The starting design is a 68-residue helical minibinder that rests its first and third helices against a bacterial DinB family protein. All structures and outcomes here are computed predictions, not measurements.

Target: MRTELPASGTERDLLTAFLDAQRDAVLRKTEGLTREQLARRLPPSTLTLAGLLNHLALVEDSWFRKNFLGAPPDELWAGIDRETDPDQEFRTALELDPDDLRARYARACARSREVVAGTPSLDQLSARASARTGKRYDLRWVLLHLIEETARHAGHADLLREAIDGTTGG

Starting binder: SEESEWAKYIRIHNKLNSEEPTEEDLLEALEILEEIKEIFEENPASEDEVEYYLNVLSEAYELLEKFK

On the binder's first helix, Trp6 and Ile10 cover the target's Leu69, Glu114 and Val115, while His13 reaches its loop around Gln124. Binder Tyr9, Asp48, Glu49 and Tyr52 gather around a second target loop, Gly70 to Pro73. Throughout, the residues named below position 60 are the binder's, and the rest are the target's.

## W6Q, H13A, E59R

Trp6 lies across Arg65, Arg111 and their neighbours, His13 hydrogen-bonds to the target backbone, and Glu59 has no steady partner. Does this variant hold the target more tightly? Seemingly yes, by prediction, and all three mutations carry forward.

Gln6 hydrogen-bonds to Arg65, Arg111 and Glu114, which may suit this charged patch better than a bulky ring. Ala13 keeps touching Leu69, and binder Asn14 and Asn17 gain hydrogen bonds to Gln124 and Arg136. Arg59 sits near the like-charged Arg136. No single mutation can claim the credit.

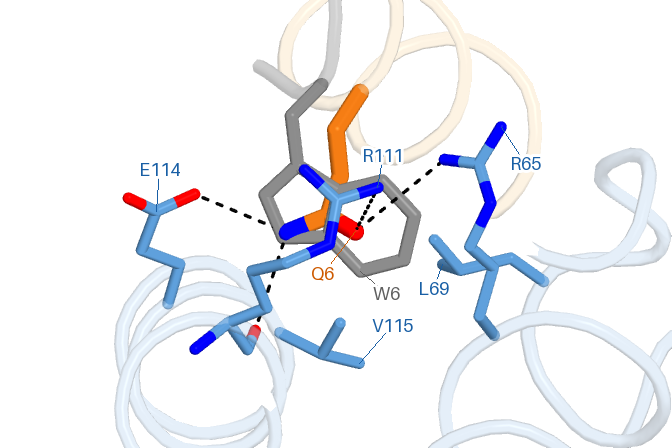
W6Q beside target Arg65, Arg111 and Glu114, with the old side chain gray, the new one orange and target residues blue. These views use one predicted model apiece and draw its polar contacts as dashes; the text goes by what most predictions agree on, which may be fewer bonds.

## A13P, N14S, Y52D

Ala13 touches Leu69, Asn14 bonds to Gly118 and Gln124, and Tyr52 covers the Pro72 loop. Would this variant lose grip? Yes, the predicted grip loosens greatly, and no reliable pose emerges. Proline may disrupt the helix, and aspartate probably cannot replace the ring's packing.

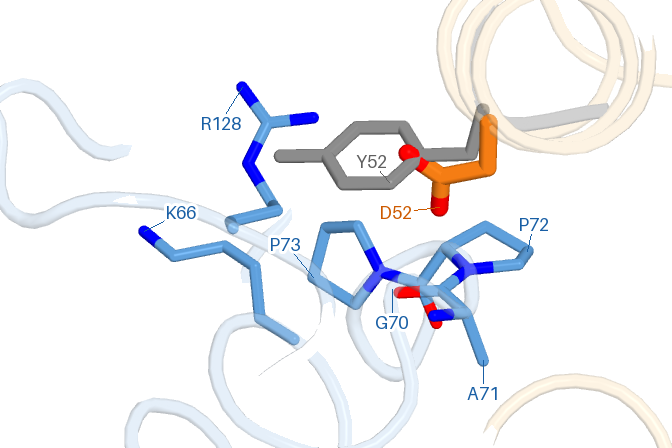
Y52D overlaid on the earlier pose, near target Gly70 to Pro73.

## I10G, E49R, Y52H

Ile10 nestles against Leu69 and Val115, while Glu49 and Tyr52 meet Pro72. Gain, loss or no change? A large predicted loss, with the binder's placement uncertain. Glycine removes a hydrophobic side chain outright, one plausible cause.

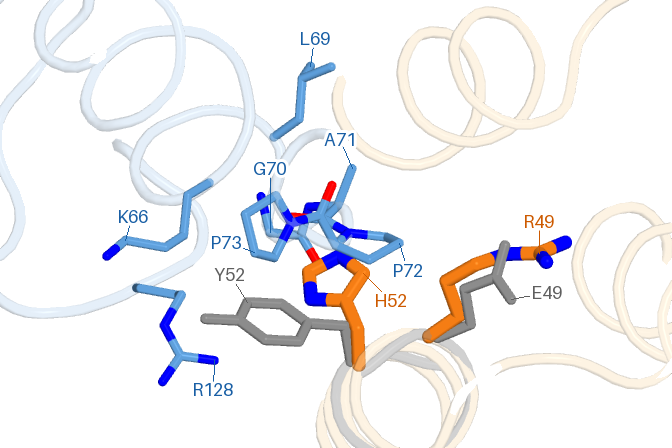
Y52H and E49R overlaid on the earlier pose, around target Pro72.

## Q6K, A13V, R59I

Gln6 bonds to Arg65 and Arg111, Ala13 touches Leu69, and Arg59 neighbours Arg136. Is binding lower or higher after these mutations? Far lower, by prediction, without a dependable pose. The target's arginines may repel Lys6, and valine may crowd position 13.

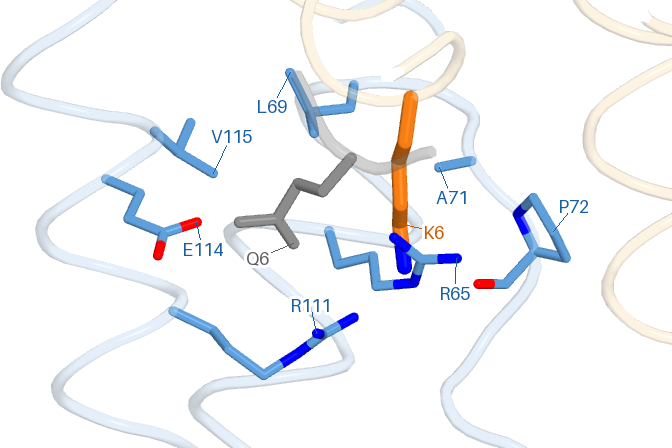
Q6K overlaid on the earlier pose, near target Arg65 and Arg111.

## Y9F, E49L, Y52H

Tyr9, Glu49 and Tyr52 all lean on Pro72. Does replacing them make the binder stickier? No, it is predicted to be much less sticky. With no trustworthy pose, contacts cannot say which mutation is responsible.

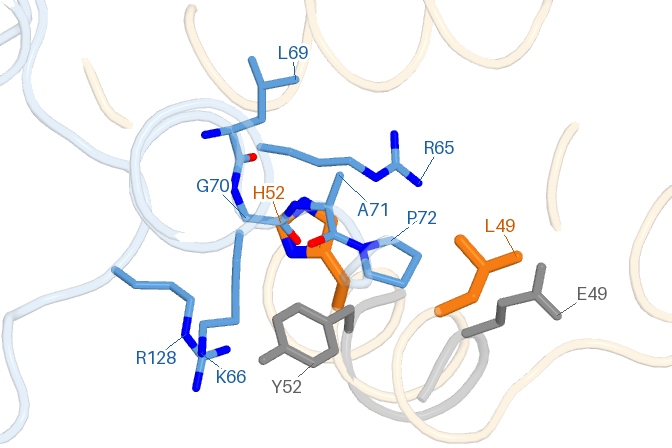
Y52H and E49L overlaid on the earlier pose, beside target Ala71 and Pro72.

## Y9R, D48E, E49Y, V56T

Tyr9 and Glu49 touch Pro72, Asp48 touches Pro73, and Val56 grazes Gly70. Would this variant bind more weakly or more strongly than the best design so far? Much more weakly, the prediction says.

Arg9 keeps the loop contacts but approaches Arg65, suggesting repulsion. Glu48 still meets Pro73, Tyr49 only brushes Pro72, and Thr56 has no lasting contact.

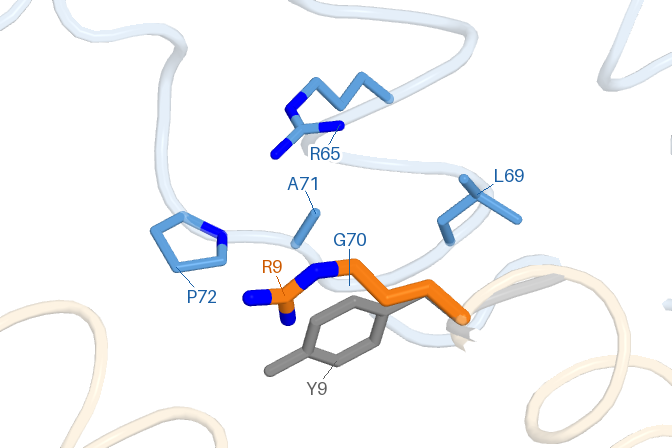
Y9R near target Arg65, Ala71 and Pro72.

## Q6Y, A13V, E49M

Gln6 bonds to the charged patch, Ala13 meets Leu69, and Glu49 meets Pro72. Does this variant hold on more tightly? Seemingly not; its modelled grip loosens sharply and its pose is unresolved. Branched valine, which helices disfavor, is again a suspect, though never tested alone.

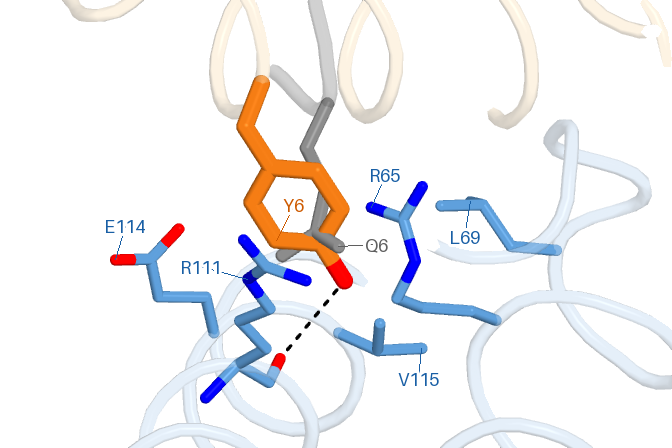
Q6Y among target Arg65, Arg111 and Glu114.

## Y9R, S18V, D48P, Y52H

Tyr9, Asp48 and Tyr52 line the Pro72 loop, while Ser18 has no steady partner. Would this variant lose grip? Yes, a great deal, by prediction.

His52 gains hydrogen bonds to Gly70 and Arg128 but covers less surface than tyrosine. Pro48 loses Pro73, and Arg9 again nears Arg65. Lost packing and repulsion may outweigh the new bonds.

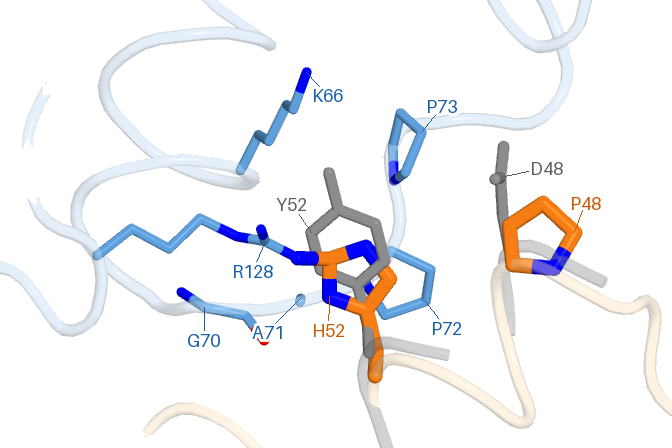
Y52H and D48P beside target Gly70, Pro73 and Arg128.

## F40Y, D48Y, E49K, N55E

Phe40 makes no steady contact, Asp48 touches Pro73, Glu49 touches Pro72, and Asn55 grazes Arg128. Gain, loss or no change? A predicted gain, and all four mutations carry forward.

Tyr48 spreads over Pro72, Pro73 and Ala78 and hydrogen-bonds to the Pro73 backbone, while Glu55 forms a salt bridge with Arg128. Lys49 keeps the Pro72 contact, and Tyr40 brushes that same proline. Aromatic rings stack well on prolines, so the added packing and the charge pair are likely contributors, though neither is isolated.

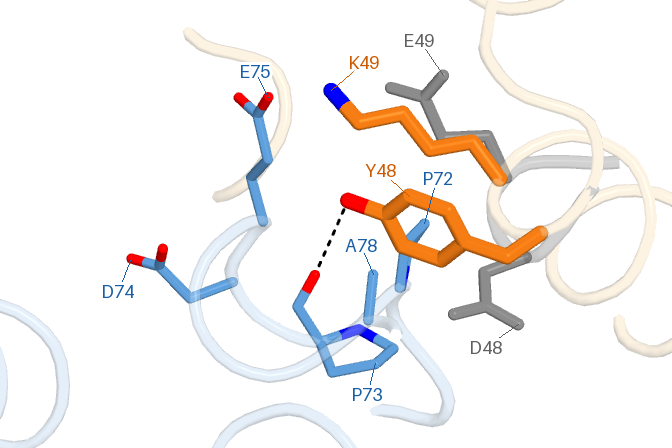
D48Y and E49K near target Pro72, Pro73 and Ala78.

## E5Q, Q6M, Y48D, E55L

Glu5 grazes Arg65, Gln6 bonds to it, Tyr48 covers the prolines, and Glu55 pairs with Arg128. Is binding lower or higher afterward? Computed binding is far lower, with no clear pose. Giving up both the ring and the salt bridge probably contributes.

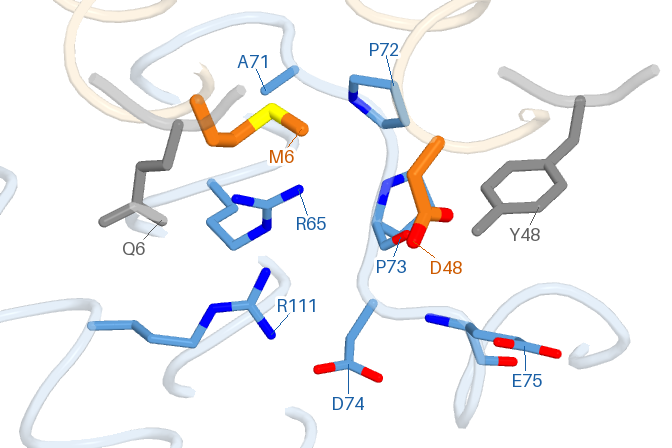
Y48D and Q6M overlaid on the earlier pose, with target Pro72, Pro73 and Arg65.

## Q6L, N17Q, L54E

Gln6 bonds to Arg65 and Glu114, Asn17 bonds to Arg136, and Leu54 has no steady target contact. Do these mutations make the binder stickier? No, it is predicted to be about equally sticky, and they are not kept.

Leu6 lies against the charged patch without hydrogen bonds, while Gln17 bonds to the backbone of Leu125 and Ser126. The gains and losses may cancel.

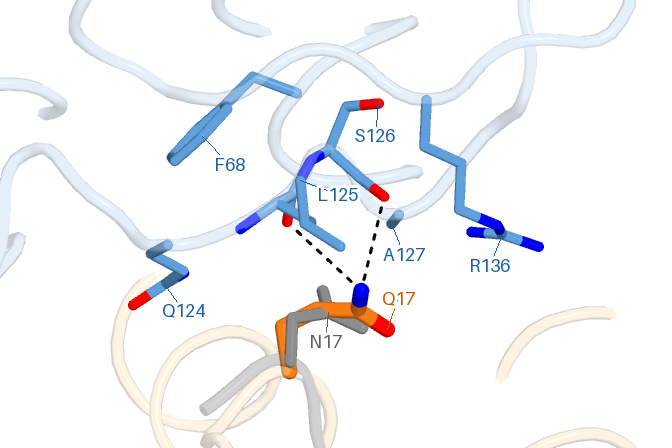
N17Q near target Leu125, Ser126 and Arg136.

## E5A, Y9M, A13T, E55H

Glu5 brushes Arg65, Tyr9 rests on Ala71 and Pro72, Ala13 meets Leu69, and Glu55 pairs with Arg128. Would this variant bind more weakly or more strongly? Much weaker binding is expected, and no convincing pose appears. Branching at 13 and the loss of a ring and a negative charge could all matter.

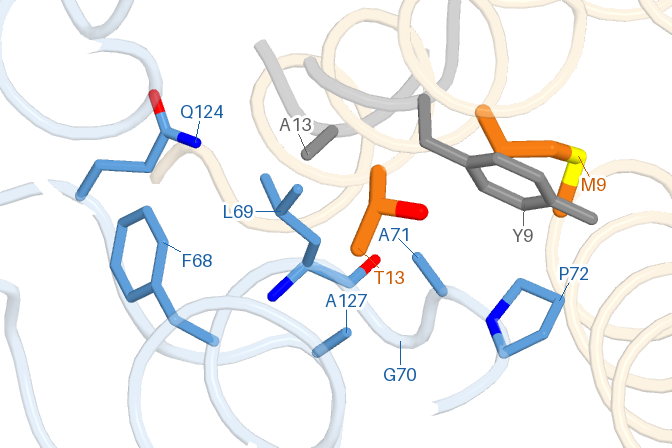
A13T and Y9M overlaid on the earlier pose, near target Leu69 and Pro72.

## I10V, K49R, Y52M, R59Q

Ile10 covers Leu69, Glu114, Val115 and Gly118, Lys49 and Tyr52 meet the Pro72 loop, and Arg59 neighbours Arg136. Does this variant hold on more tightly? Seemingly not; its predicted grip is far looser.

Val10 and Met52 each reach less of the target, and binder Tyr48 loses Pro72. A new salt bridge from Arg49 to Glu75 and the removal of a like charge at 59 apparently cannot repay the lost packing.

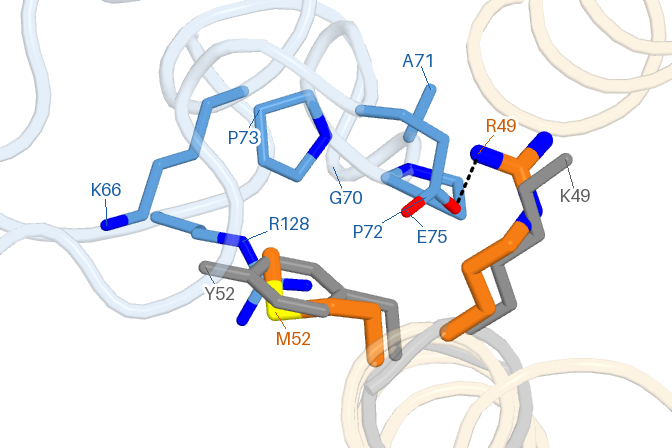
Y52M and K49R beside target Pro72, Glu75 and Arg128.

## E5A, Q6D, Y9W, E55Q

Glu5 grazes Arg65, Gln6 bonds to Arg65 and Glu114, Tyr9 touches Ala71 and Pro72, and Glu55 pairs with Arg128. Would this variant lose grip? Yes, its modelled grip loosens greatly.

Asp6 forms salt bridges with Arg65 and Arg111 but sits near the negative Glu114. Trp9 keeps tyrosine's contacts, and Gln55 hardly reaches Arg128. Repulsion at 6 and the broken pair at 55 are plausible costs.

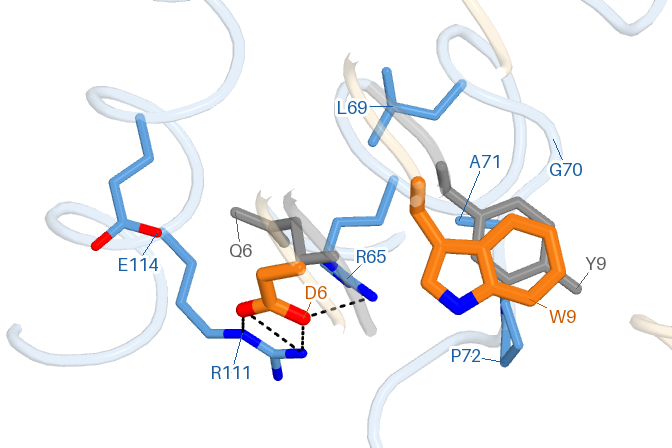
Q6D and Y9W with target Arg65, Pro72, Arg111 and Glu114.

## E2D, K15L, N17Q

Glu2 and Lys15 have no steady target partners, while Asn17 touches Gln124 and bonds to Arg136. Gain, loss or no change? A predicted loss.

Gln17 bonds to Leu125 and Ser126, and binder Asn14 loses its bond to Gln124. The same shifts accompany the earlier, neutral N17Q variant, so the contacts do not explain this result.

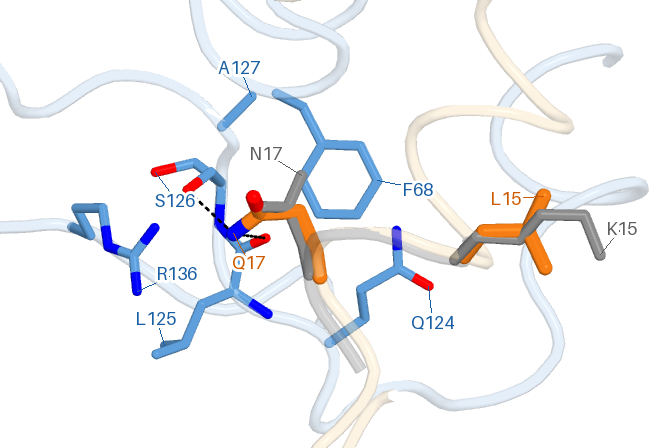
N17Q and K15L with target Gln124 to Ala127 and Arg136.

## Q6L, A13H, N17H, K49D

Gln6 bonds to the charged patch and Asn17 to Arg136, while Ala13 meets Leu69 and Lys49 meets Pro72. Is binding lower or higher after these mutations? Lower, by prediction.

His13 recovers its original bonds to the Phe68 and Leu125 backbone. However, Leu6 and His17 make no hydrogen bonds to the target and Asp49 only skims Pro72, which together may cost more.

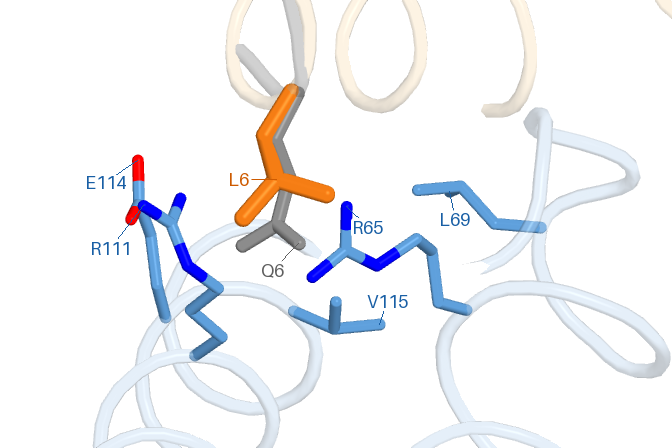
Q6L near target Arg111 and Glu114.

## Q6W, A13L, Y40V, K49I

Gln6 bonds to Arg65 and Glu114, Ala13 touches Leu69, and Lys49 meets Pro72, which Tyr40 grazes. Is this variant stickier? No, it is expected to be far less sticky.

Trp6 packs broadly and Leu13 reaches Ala71, but the binder shifts. Its Ile10 loses Leu69, and Val40 and Ile49 make no lasting contact. Added bulk may push the first helix out of place.

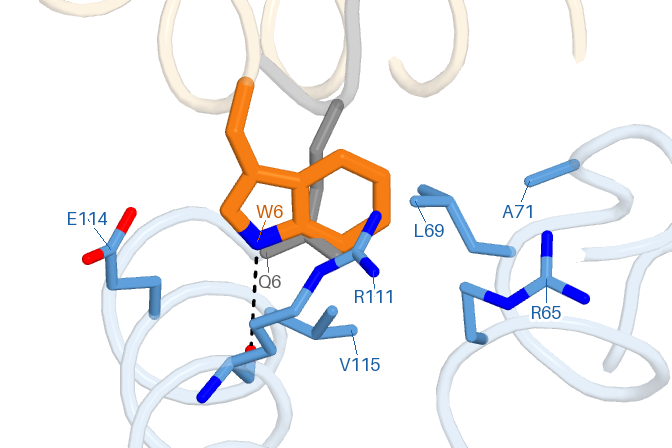
Q6W among target Arg65, Leu69, Arg111 and Val115.

## Q6L, N17Q, Y52W

Gln6 and Asn17 hydrogen-bond to the target, and Tyr52 spans Lys66, the Pro72 loop and Arg128. Would this variant bind more weakly or more strongly than the best design so far? Far more weakly, the prediction suggests.

Trp52 bonds to the Gly70 backbone but loses Lys66, Pro73 and Arg128. Since Q6L and N17Q are tolerated alongside L54E, a poor fit for tryptophan is the likeliest cause.

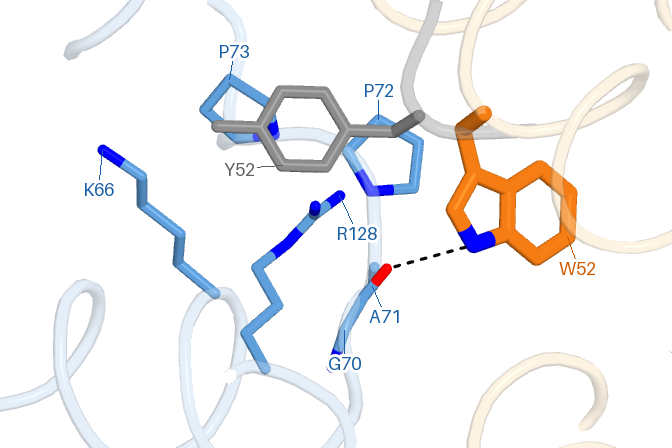
Y52W beside target Lys66, Gly70, Pro73 and Arg128.

## Y40I, K49N, Y52W, E55D

Tyr40 grazes Pro72, Lys49 and Tyr52 press on it, and Glu55 pairs with Arg128. Does this variant hold on more tightly? Seemingly not; its computed grip is much looser.

Trp52 again covers less of the target, the shorter Asp55 misses Arg128, and binder Tyr48 loses Pro72 and its bond to Pro73. The third helix probably loses much of its support.

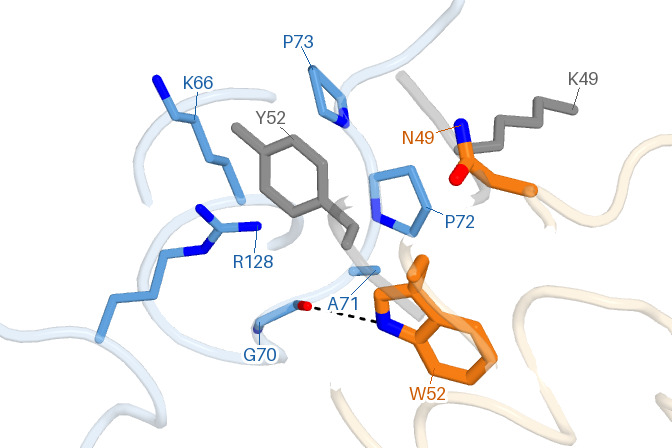
Y52W and K49N near target Gly70, Pro72 and Arg128.

## What the target wants

The best design overall combines W6Q, H13A and E59R with F40Y, D48Y, E49K and N55E. It is predicted to bind far better than the starting design, with a confidently modelled interface.

Final binder: SEESEQAKYIRIANKLNSEEPTEEDLLEALEILEEIKEIYEENPASEYKVEYYLEVLSRAYELLEKFK

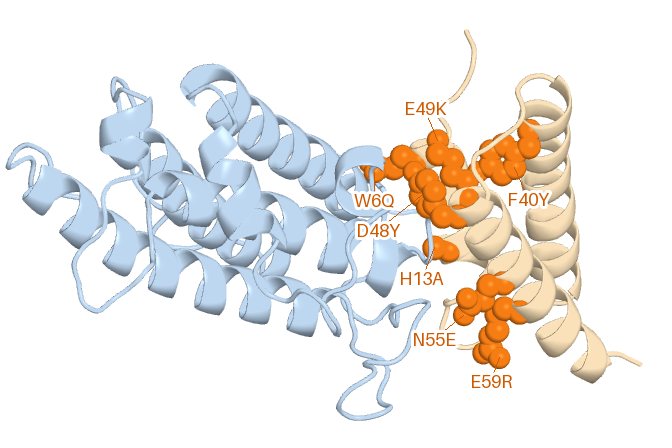
The final complex, with the target pale blue, the binder pale orange and side chains that differ from the start as orange spheres.

The predictions favor tyrosines at binder positions 9, 48 and 52 around the target's Pro72 loop, plus a glutamate at 55 long enough to reach Arg128. On the first helix, they favor isoleucine at 10 against Leu69 and Val115, a small alanine at 13, and a neutral, hydrogen-bonding glutamine at 6 among the target's mixed charges, though leucine is tolerated there in one combination. Binder Asn14 and Asn17 add hydrogen bonds to Gln124 and Arg136.

Because the mutations come in groups, what to avoid remains an inference. The predictions disfavor replacing Tyr52, shrinking Ile10, placing a charge at 6 or arginine at 9, putting proline or a branched side chain at 13, and giving up the salt bridge at 55.